# An Antibody on the Face of Limonene-1,2-Epoxide Hydrolase

Target, limonene-1,2-epoxide hydrolase from *Mycolicibacterium vulneris*: MSVEQTVLAMWKAVSERDWDTAHTFYAEDCVFIDVPVGSANAARGPDDIVRKLRISLDPLAAYVNHPGLILTNGSVAIFEHSETWTWLPGQSTVMHFVSVHKVLDGKITFWKDYWDMGG

Starting antibody, heavy and light variable domains: VH: EVQLQQSGPELVKPGASVKISCKASGYTYKDDTINWMKQSPEKSLEWIGEIVTSRGSTTDNQKFKAKATLTVDKSSSTAYMQLKSLTSEDSAVYYCARTPPIYWGQGTSVTVSS VL: DIVLTQSPASLAVSLGQRATISCRASESVLILHPYQLQWYQQKPGQPPKVLIYAASILQSGVPARFSGSGSGTDFSLNIHPVEEDDIAMYFCQQLNPRSYTFGGGTKLEIK

The two are predicted to dock like this:
Amino acid sequence: MSVEQTVLAMWKAVSERDWDTAHTFYAEDCVFIDVPVGSANAARGPDDIVRKLRISLDPLAAYVNHPGLILTNGSVAIFEHSETWTWLPGQSTVMHFVSVHKVLDGKITFWKDYWDMGG
Amino acid sequence: EVQLQQSGPELVKPGASVKISCKASGYTYKDDTINWMKQSPEKSLEWIGEIVTSRGSTTDNQKFKAKATLTVDKSSSTAYMQLKSLTSEDSAVYYCARTPPIYWGQGTSVTVSS
Amino acid sequence: DIVLTQSPASLAVSLGQRATISCRASESVLILHPYQLQWYQQKPGQPPKVLIYAASILQSGVPARFSGSGSGTDFSLNIHPVEEDDIAMYFCQQLNPRSYTFGGGTKLEIK
């Protein structure tokens, strides 16, 4: 799979909240950094990454990803996208992201999300 | 509606082991995580750890790593917690819950008495 | 571990008035997007019941007189108006993936 194909397949699994499939995309030494949270609290490896994602996403009544631009250069992908999070009927938030990924041998080795808590 | 049914109360002697079950009702475990909590008689709550039901992998609170072992039987949709080398300090009510812990089991009282 | 300090430990409130319970975290409880802080009600002989998750989201079936607020390290549970059914223990919990921790609890009574 190309770098782009790997990143989009991983985000498809996350979008479906298919955690077993998502788990397969992360390298054992993969680092996931959420910029507002900070690098000191990074998730490391597939189990840790999936656990962090599940805590936030599993409670949602609906979770929709809206792909935007994706650009790749070598092993690096930069992916603009947004997400609609619905907790209850009529209670939703739209969040805008830029995700930076590195991919080696079909596995994501680095994931960093840039987003603004101020909206 | 999700329900978690725990095994019944245990009265055990110091040094023994106990195995508590947590069985899903109304759905089967397939892609889920089960947390375990201890509530001491003084009402303090502590997280013991969690297990991913599809893979059997765990995230453990280091405080309980030598005390508790978490397992799952996918065919019966049952999670287990084994507590070993029991002392009076282990007397508590133990709960299972899904991650995040929104739906809790009814609790299992463990009493360690000589 | 993130230490959660609840205050007060005990609170007596007249029916129909407002009860406010504070939970202060030793460091930020931001995990991914929302602050991962939950509020529980526990009556004697029962398991904890979730009232609020993600700091401010009301769990389905919980009365609207319960609300949660806060950010960073400072969070509050509000009950207005207080009803007799609200006599219980209340706990906060944070959901850092490394280790979940709980507040020490607050006993609510009707005076």

## The site

Residue numbers ran sequentially along each chain shown, not by an antibody numbering scheme. Structures and binding outcomes alike were computed, and no experiment has tested them.

The target surface had two characters. Its helices offered charge: Asp20, Asp47, Arg51, Lys52 and Arg54. Its strands and nearby loops offered nonpolar and aromatic surface: Trp85, Trp87, Met95, Trp115, Pro36, Val37 and Met117. In the starting model, the heavy chain mostly faced the charged helices, while the light chain covered much of the rest.

Each candidate was built on the incumbent, the best design so far, and replaced it only if predicted to bind better.

## CDR-L1 over the strands

The first candidate carried two light-chain mutations, His33Pro and Tyr35Asp. His33 had packed against target Met95 and Trp115, and Tyr35 against target Met117. Predicted affinity was essentially unchanged, so the incumbent stayed. Pro33 kept both of the histidine's contacts and added Met117, while Asp35 made no lasting contact. That proline contact may have offset the loss of the tyrosine's.

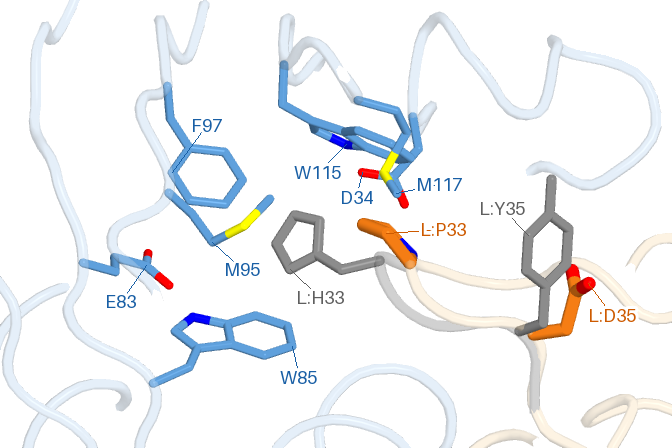
Light-chain His33Pro and Tyr35Asp, with the old side chains in gray, the new ones in orange and target residues including Met95, Trp115 and Met117 in blue. These views use one predicted model apiece and draw its polar contacts as dashes; some don't hold up in repeat predictions, and the text doesn't count them.

## Heavy-chain loops and their light-chain partners

Next came heavy-chain Arg55Leu with light-chain Ile57Tyr and Arg98Lys. Arg55 had formed salt bridges with target Asp20 and Asp47 and packed on His23. Ile57 had packed on target Trp87, and the Arg98 side chain had hydrogen-bonded to the backbone of Ala42. The trio was predicted to impair binding severely, and the incumbent stayed. The model could not place this candidate reliably, so its new contacts are unknown. Leucine has no charge to offer the two aspartates, a likely part of the loss, though the three mutations were never separated.

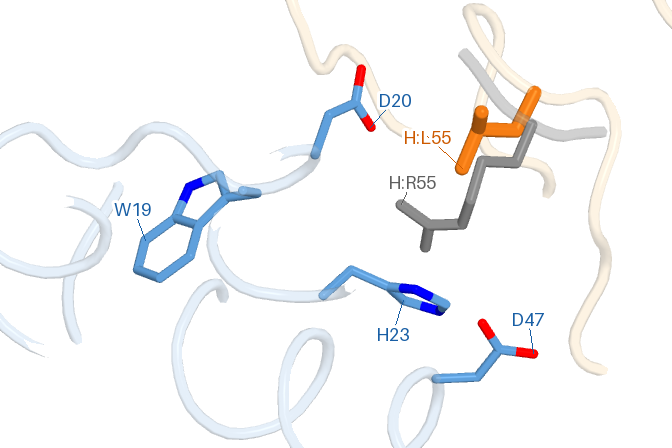
Heavy-chain Arg55Leu laid onto the earlier design's pose, near target Trp19, Asp20, His23 and Asp47.

The following candidate paired heavy-chain Glu50Tyr with light-chain Ala54Lys. Glu50 had packed on target Arg51 and formed a salt bridge with it; Ala54 had only grazed Trp87. Predicted affinity fell sharply, and the incumbent was kept. Again the modeled placement was too uncertain to read contacts from. Tyrosine cannot replace glutamate's negative charge beside Arg51, which may explain some of the drop.

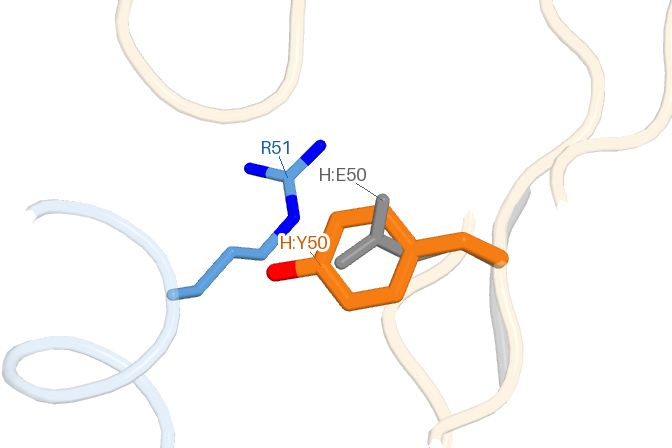
Heavy-chain Glu50Tyr laid onto the earlier design's pose, near target Arg51.

Then heavy-chain Thr33Arg was joined to light-chain Leu30Ala. Thr33 had packed on target Arg54, and Leu30 on Pro36, Val37 and Met117. Binding was predicted to be greatly impaired, leaving the incumbent in place. No trustworthy contacts could be assigned. One plausible cause was repulsion between the new arginine and target Arg54, but the smaller alanine could equally have contributed.

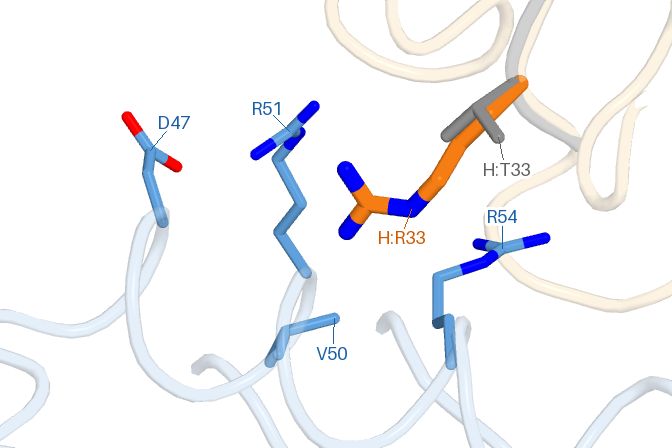
Heavy-chain Thr33Arg laid onto the earlier design's pose, near target Asp47, Val50, Arg51 and Arg54.

## CDR-L1 and CDR-L3

Two light-chain mutations followed, Tyr35Ile and Leu95Met. Tyr35 had packed on target Met117, Leu95 on Ile55. This candidate was predicted to bind about as well as the incumbent, which stayed. Ile35 found no stable target contact; Met95 still packed on Ile55. Elsewhere, heavy-chain Thr33 gained a hydrogen bond to Arg54, while light-chain Leu30 lost Val37 and Gln36 lost its hydrogen bond to Ser56. Exchanging one nonpolar side chain for another at position 95 probably cost little.

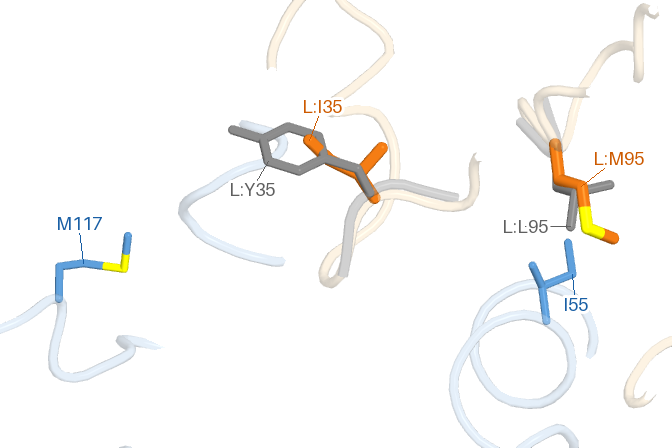
Light-chain Leu95Met and Tyr35Ile, near target Ile55 and Met117.

The next light-chain pair was Leu30Thr and His33Phe. Leu30 had covered target Pro36, Val37 and Met117; His33 had packed on Met95 and Trp115. Predicted affinity dropped heavily, and the incumbent remained. The pose was too doubtful to describe new contacts. Threonine is smaller and more polar than leucine, so it may have suited that nonpolar patch poorly, but the role of Phe33 was not isolated.

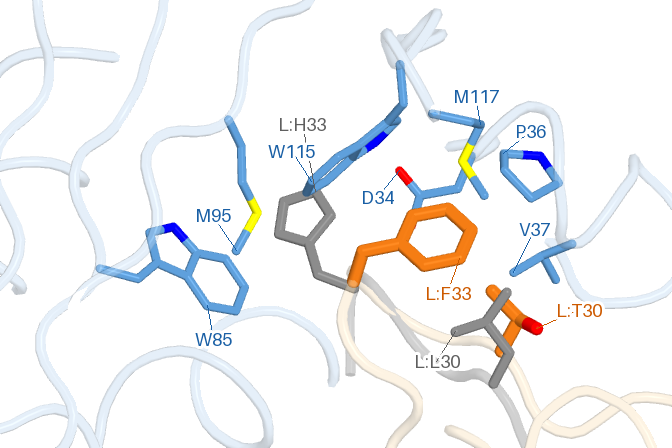
Light-chain His33Phe and Leu30Thr, near target residues including Pro36, Val37, Met95, Trp115 and Met117.

## CDR-H1 beside the charged helix

Heavy-chain Asp31Val came with light-chain Asn96Met. Asp31 sat uncomfortably near two like charges, target Asp18 and Asp20, yet its side chain hydrogen-bonded to the backbone of Trp19 and its own backbone to Arg54. Asn96 had only brushed Arg51. A guess could go either way here. The pair was predicted to impair binding by a wide margin, and the incumbent stayed. New contacts could not be modeled with confidence. Valine's side chain cannot make a hydrogen bond, which may have mattered more than relief from the like charges.

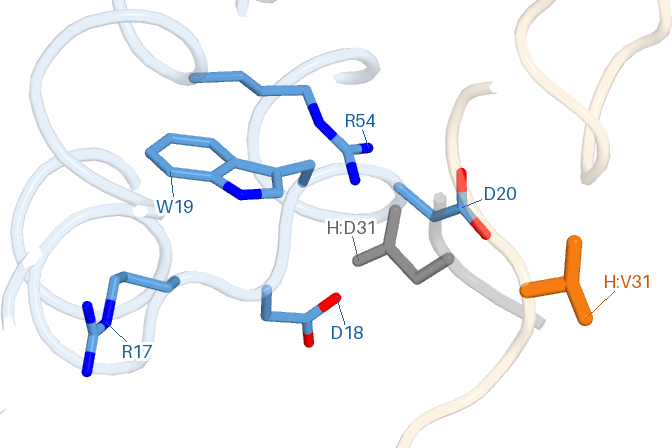
Heavy-chain Asp31Val laid onto the earlier design's pose, near target Arg17, Asp18, Trp19, Asp20 and Arg54.

The same aspartate was then changed differently: heavy-chain Asp31Trp, with light-chain Arg98Trp. The old contacts were those just described for Asp31, plus the Arg98 side chain's hydrogen bond to the backbone of target Ala42. Predicted affinity fell clearly, so the incumbent held. This model, too, gave no dependable contacts. Tryptophan, like valine, lacks aspartate's negative charge near Arg54, a possible contributor.

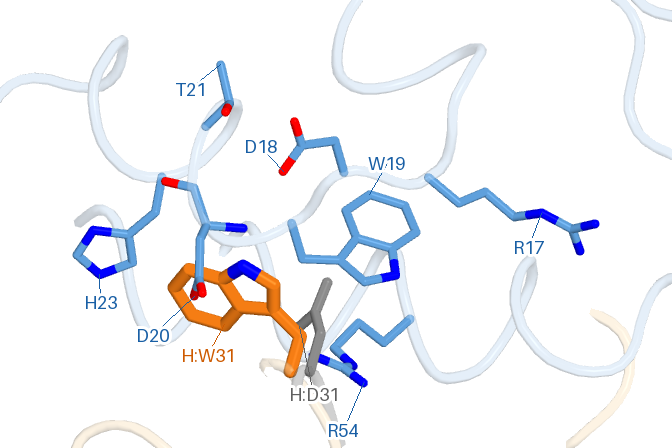
Heavy-chain Asp31Trp laid onto the earlier design's pose, near target residues including Asp18, Trp19, Asp20 and Arg54.

## Light-chain loops, with a return to CDR-H1

Light-chain Leu30Phe and Ile31Leu came together. Leu30 had packed on target Pro36, Val37 and Met117, and Ile31 on Lys52. Predicted binding barely moved, and the incumbent stayed. Phe30 packed on Val37, Trp115 and Met117; Leu31 touched Lys52 and Ile55. Leu32 lost its contact with Asp34. The likely reason for so little change was that both positions remained nonpolar.

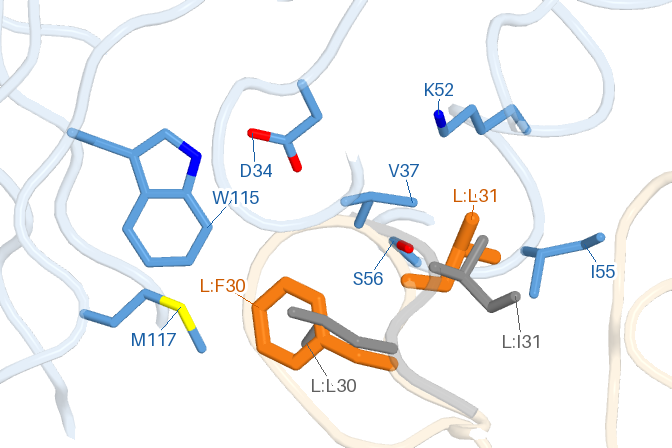
Light-chain Leu30Phe and Ile31Leu, near target residues including Val37, Lys52, Ile55, Trp115 and Met117.

A light-chain triple followed: Tyr35Arg, Leu58Gly and Leu95Met. Tyr35 had packed on target Met117 and Leu95 on Ile55, while Leu58 had lightly touched Leu88. The candidate was predicted to impair binding plainly, and the incumbent was retained. Arg35 made no lasting contact, Gly58 still touched Leu88 lightly, and Met95 kept Ile55. Since Leu95Met had been tolerated beside Tyr35Ile, suspicion fell on Arg35 or Gly58, without separating them.

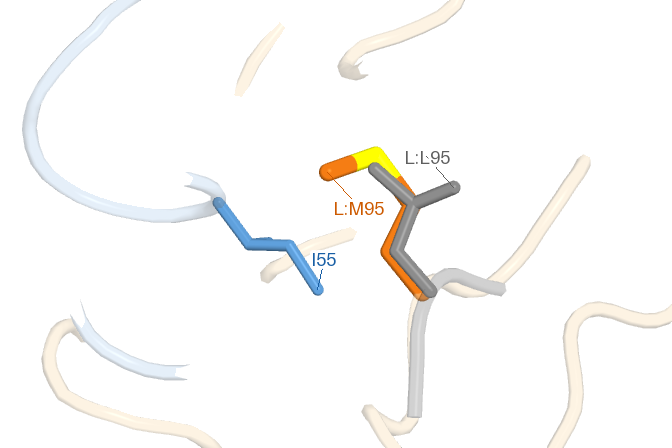
Light-chain Leu95Met, near target Ile55.

Light-chain His33Pro then returned, this time with Pro97Val. His33 had packed on target Met95 and Trp115. Pro97 had packed on Lys52 and Ile55, with a backbone hydrogen bond to Arg51. Predicted affinity rose clearly, and this candidate became the incumbent. Pro33 kept both contacts; Val97 kept Lys52 and the backbone bond but lost Ile55. Leu30 gained Trp115, and Asn96 gained a backbone hydrogen bond to Arg51. Against that, heavy-chain Arg55 lost its salt bridge with Asp20, and light-chain Leu32 lost Phe32 and Asp34. This mixed ledger does not explain the gain.

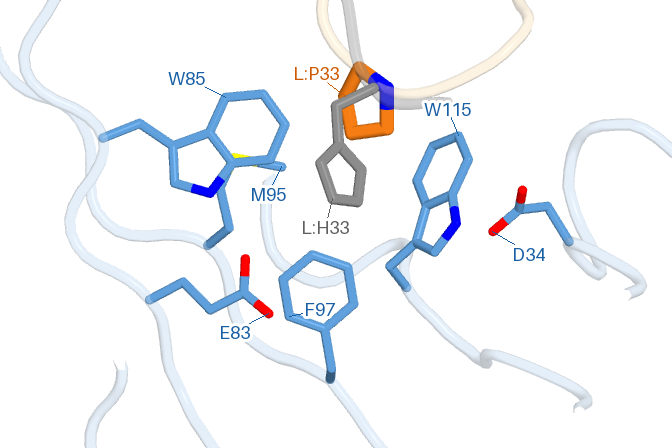
Light-chain His33Pro, near target residues including Asp34, Trp85, Met95 and Trp115.

On that new background came heavy-chain Thr33Ile with light-chain Leu32Gly. Thr33 had hydrogen-bonded to target Arg54, and Leu32 had packed on Ser56. Predicted affinity held level, and the incumbent stayed. Ile33 packed on Arg54, while Gly32 made only slight contacts. Light-chain Leu30 gained Pro36 and Ile31 a backbone hydrogen bond to Lys52, but heavy-chain Ser54 lost its hydrogen bond to Asp20 and light-chain Tyr100 its packing on Arg51. These gains and losses may have balanced.

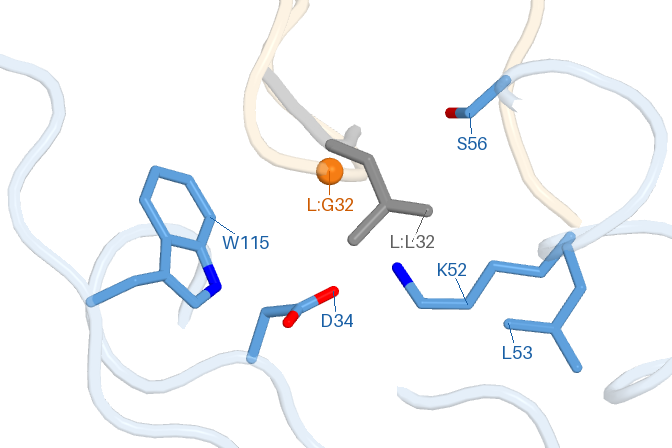
Light-chain Leu32Gly, near target Asp34, Lys52, Leu53, Ser56 and Trp115.

## From Tyr53 back to CDR-L1

Heavy-chain Asp32Gly was combined with light-chain Tyr53Phe. Asp32 had made faint contact with target Arg54. Tyr53 had packed on Pro59 and Trp87, and its side chain had hydrogen-bonded to the backbone of Trp87. Binding was predicted to be impaired, and the incumbent remained. Gly32 had no stable contact; Phe53 kept the packing without the hydrogen bond. Light-chain Leu30 gained Pro36, but heavy-chain Asp31 lost a salt bridge with Arg54. Losing tyrosine's hydroxyl probably hurt, though Asp32Gly could share the blame.

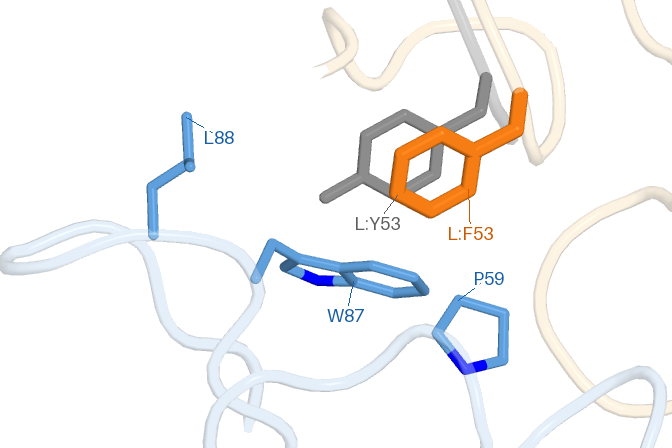
Light-chain Tyr53Phe, near target Pro59, Trp87 and Leu88.

Three light-chain mutations came next: Leu32Gly, Pro34Val and Tyr100His. Leu32 had packed on target Ser56, Pro34 on Trp85 and Trp87, and Tyr100 on Arg51. Predicted affinity rose strongly, and this candidate became the incumbent. Gly32 made a backbone hydrogen bond to Asp34, Val34 kept both tryptophans, and His100 hydrogen-bonded to Arg51. Val97 also gained Ala43, while Leu30 lost Trp115. The new polar contacts may have helped, but the credit belongs to the trio.

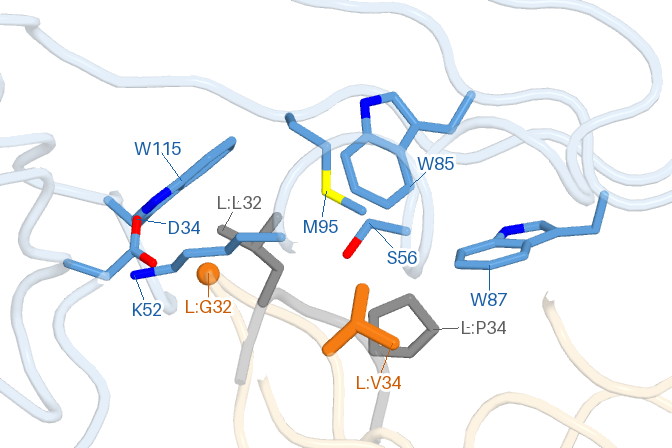
Light-chain Leu32Gly and Pro34Val, near target residues including Asp34, Ser56, Trp85, Trp87 and Trp115.

Light-chain Gly32Arg and Gln36Val were then tested on that design. Gly32 had made its backbone hydrogen bond to target Asp34; Gln36 had packed on Ile55 and hydrogen-bonded to Ser56. Predicted affinity fell steeply, and the incumbent stood. Yet Arg32 packed on Phe32, Leu53 and Trp115 and formed salt bridges with Glu83 and Asp113. Val36 kept Ile55 but lost Ser56. Heavy-chain Thr59 gained a hydrogen bond to Arg51 and light-chain Pro33 gained Met117, while Ile57 lost Leu88. The contacts do not account for so large a fall.

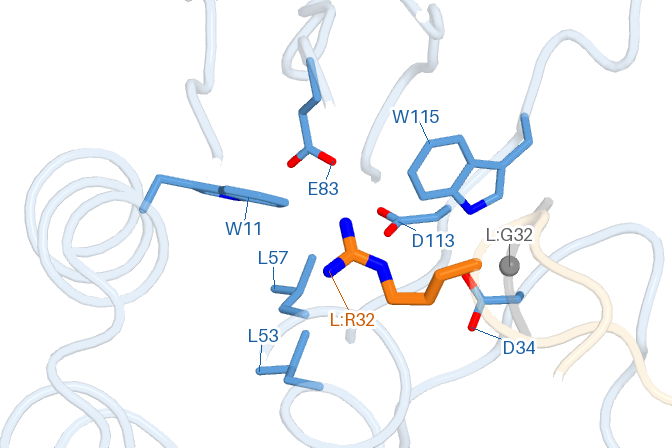
Light-chain Gly32Arg, near target residues including Asp34, Leu53, Glu83, Asp113 and Trp115.

The overall best was therefore the design with light-chain Gly32, Pro33, Val34, Val97 and His100, predicted to bind far better than the start: VH: EVQLQQSGPELVKPGASVKISCKASGYTYKDDTINWMKQSPEKSLEWIGEIVTSRGSTTDNQKFKAKATLTVDKSSSTAYMQLKSLTSEDSAVYYCARTPPIYWGQGTSVTVSS VL: DIVLTQSPASLAVSLGQRATISCRASESVLIGPVYQLQWYQQKPGQPPKVLIYAASILQSGVPARFSGSGSGTDFSLNIHPVEEDDIAMYFCQQLNVRSHTFGGGTKLEIK

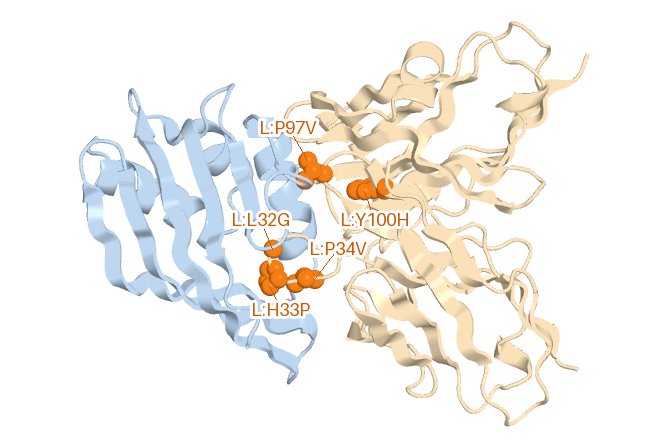
The whole final complex, with the target in pale blue, the binder in pale orange and side chains that differ from the start as orange spheres.

## What this target wants from a binder

On the heavy chain, the predictions favored keeping charge that answered the helices: Asp31 near target Arg54, Glu50 against Arg51, and Arg55 against Asp20. Every candidate that replaced one of them fell, though always with other mutations aboard. Position 33 accepted threonine or isoleucine; arginine there was a doubtful choice beside Arg54.

On the light chain, they favored a large nonpolar residue at position 30, where leucine and phenylalanine served, and tyrosine at 53, which both packed and hydrogen-bonded. Leucine or methionine suited position 95 against Ile55. Position 35 tolerated aspartate and isoleucine, so its packing on Met117 seemed dispensable.

The strongest predicted design combined Gly32, Pro33, Val34, Val97 and His100. Their separate shares remain unknown, and Gly32 alongside heavy-chain Ile33 had brought no gain. The predictions advised against uncharged replacements at the heavy-chain charged positions and, more tentatively, against small or polar residues at light-chain 30 and arginine at light-chain 32 or 35. Arg32 left one last caution: new salt bridges in a model did not guarantee better predicted binding.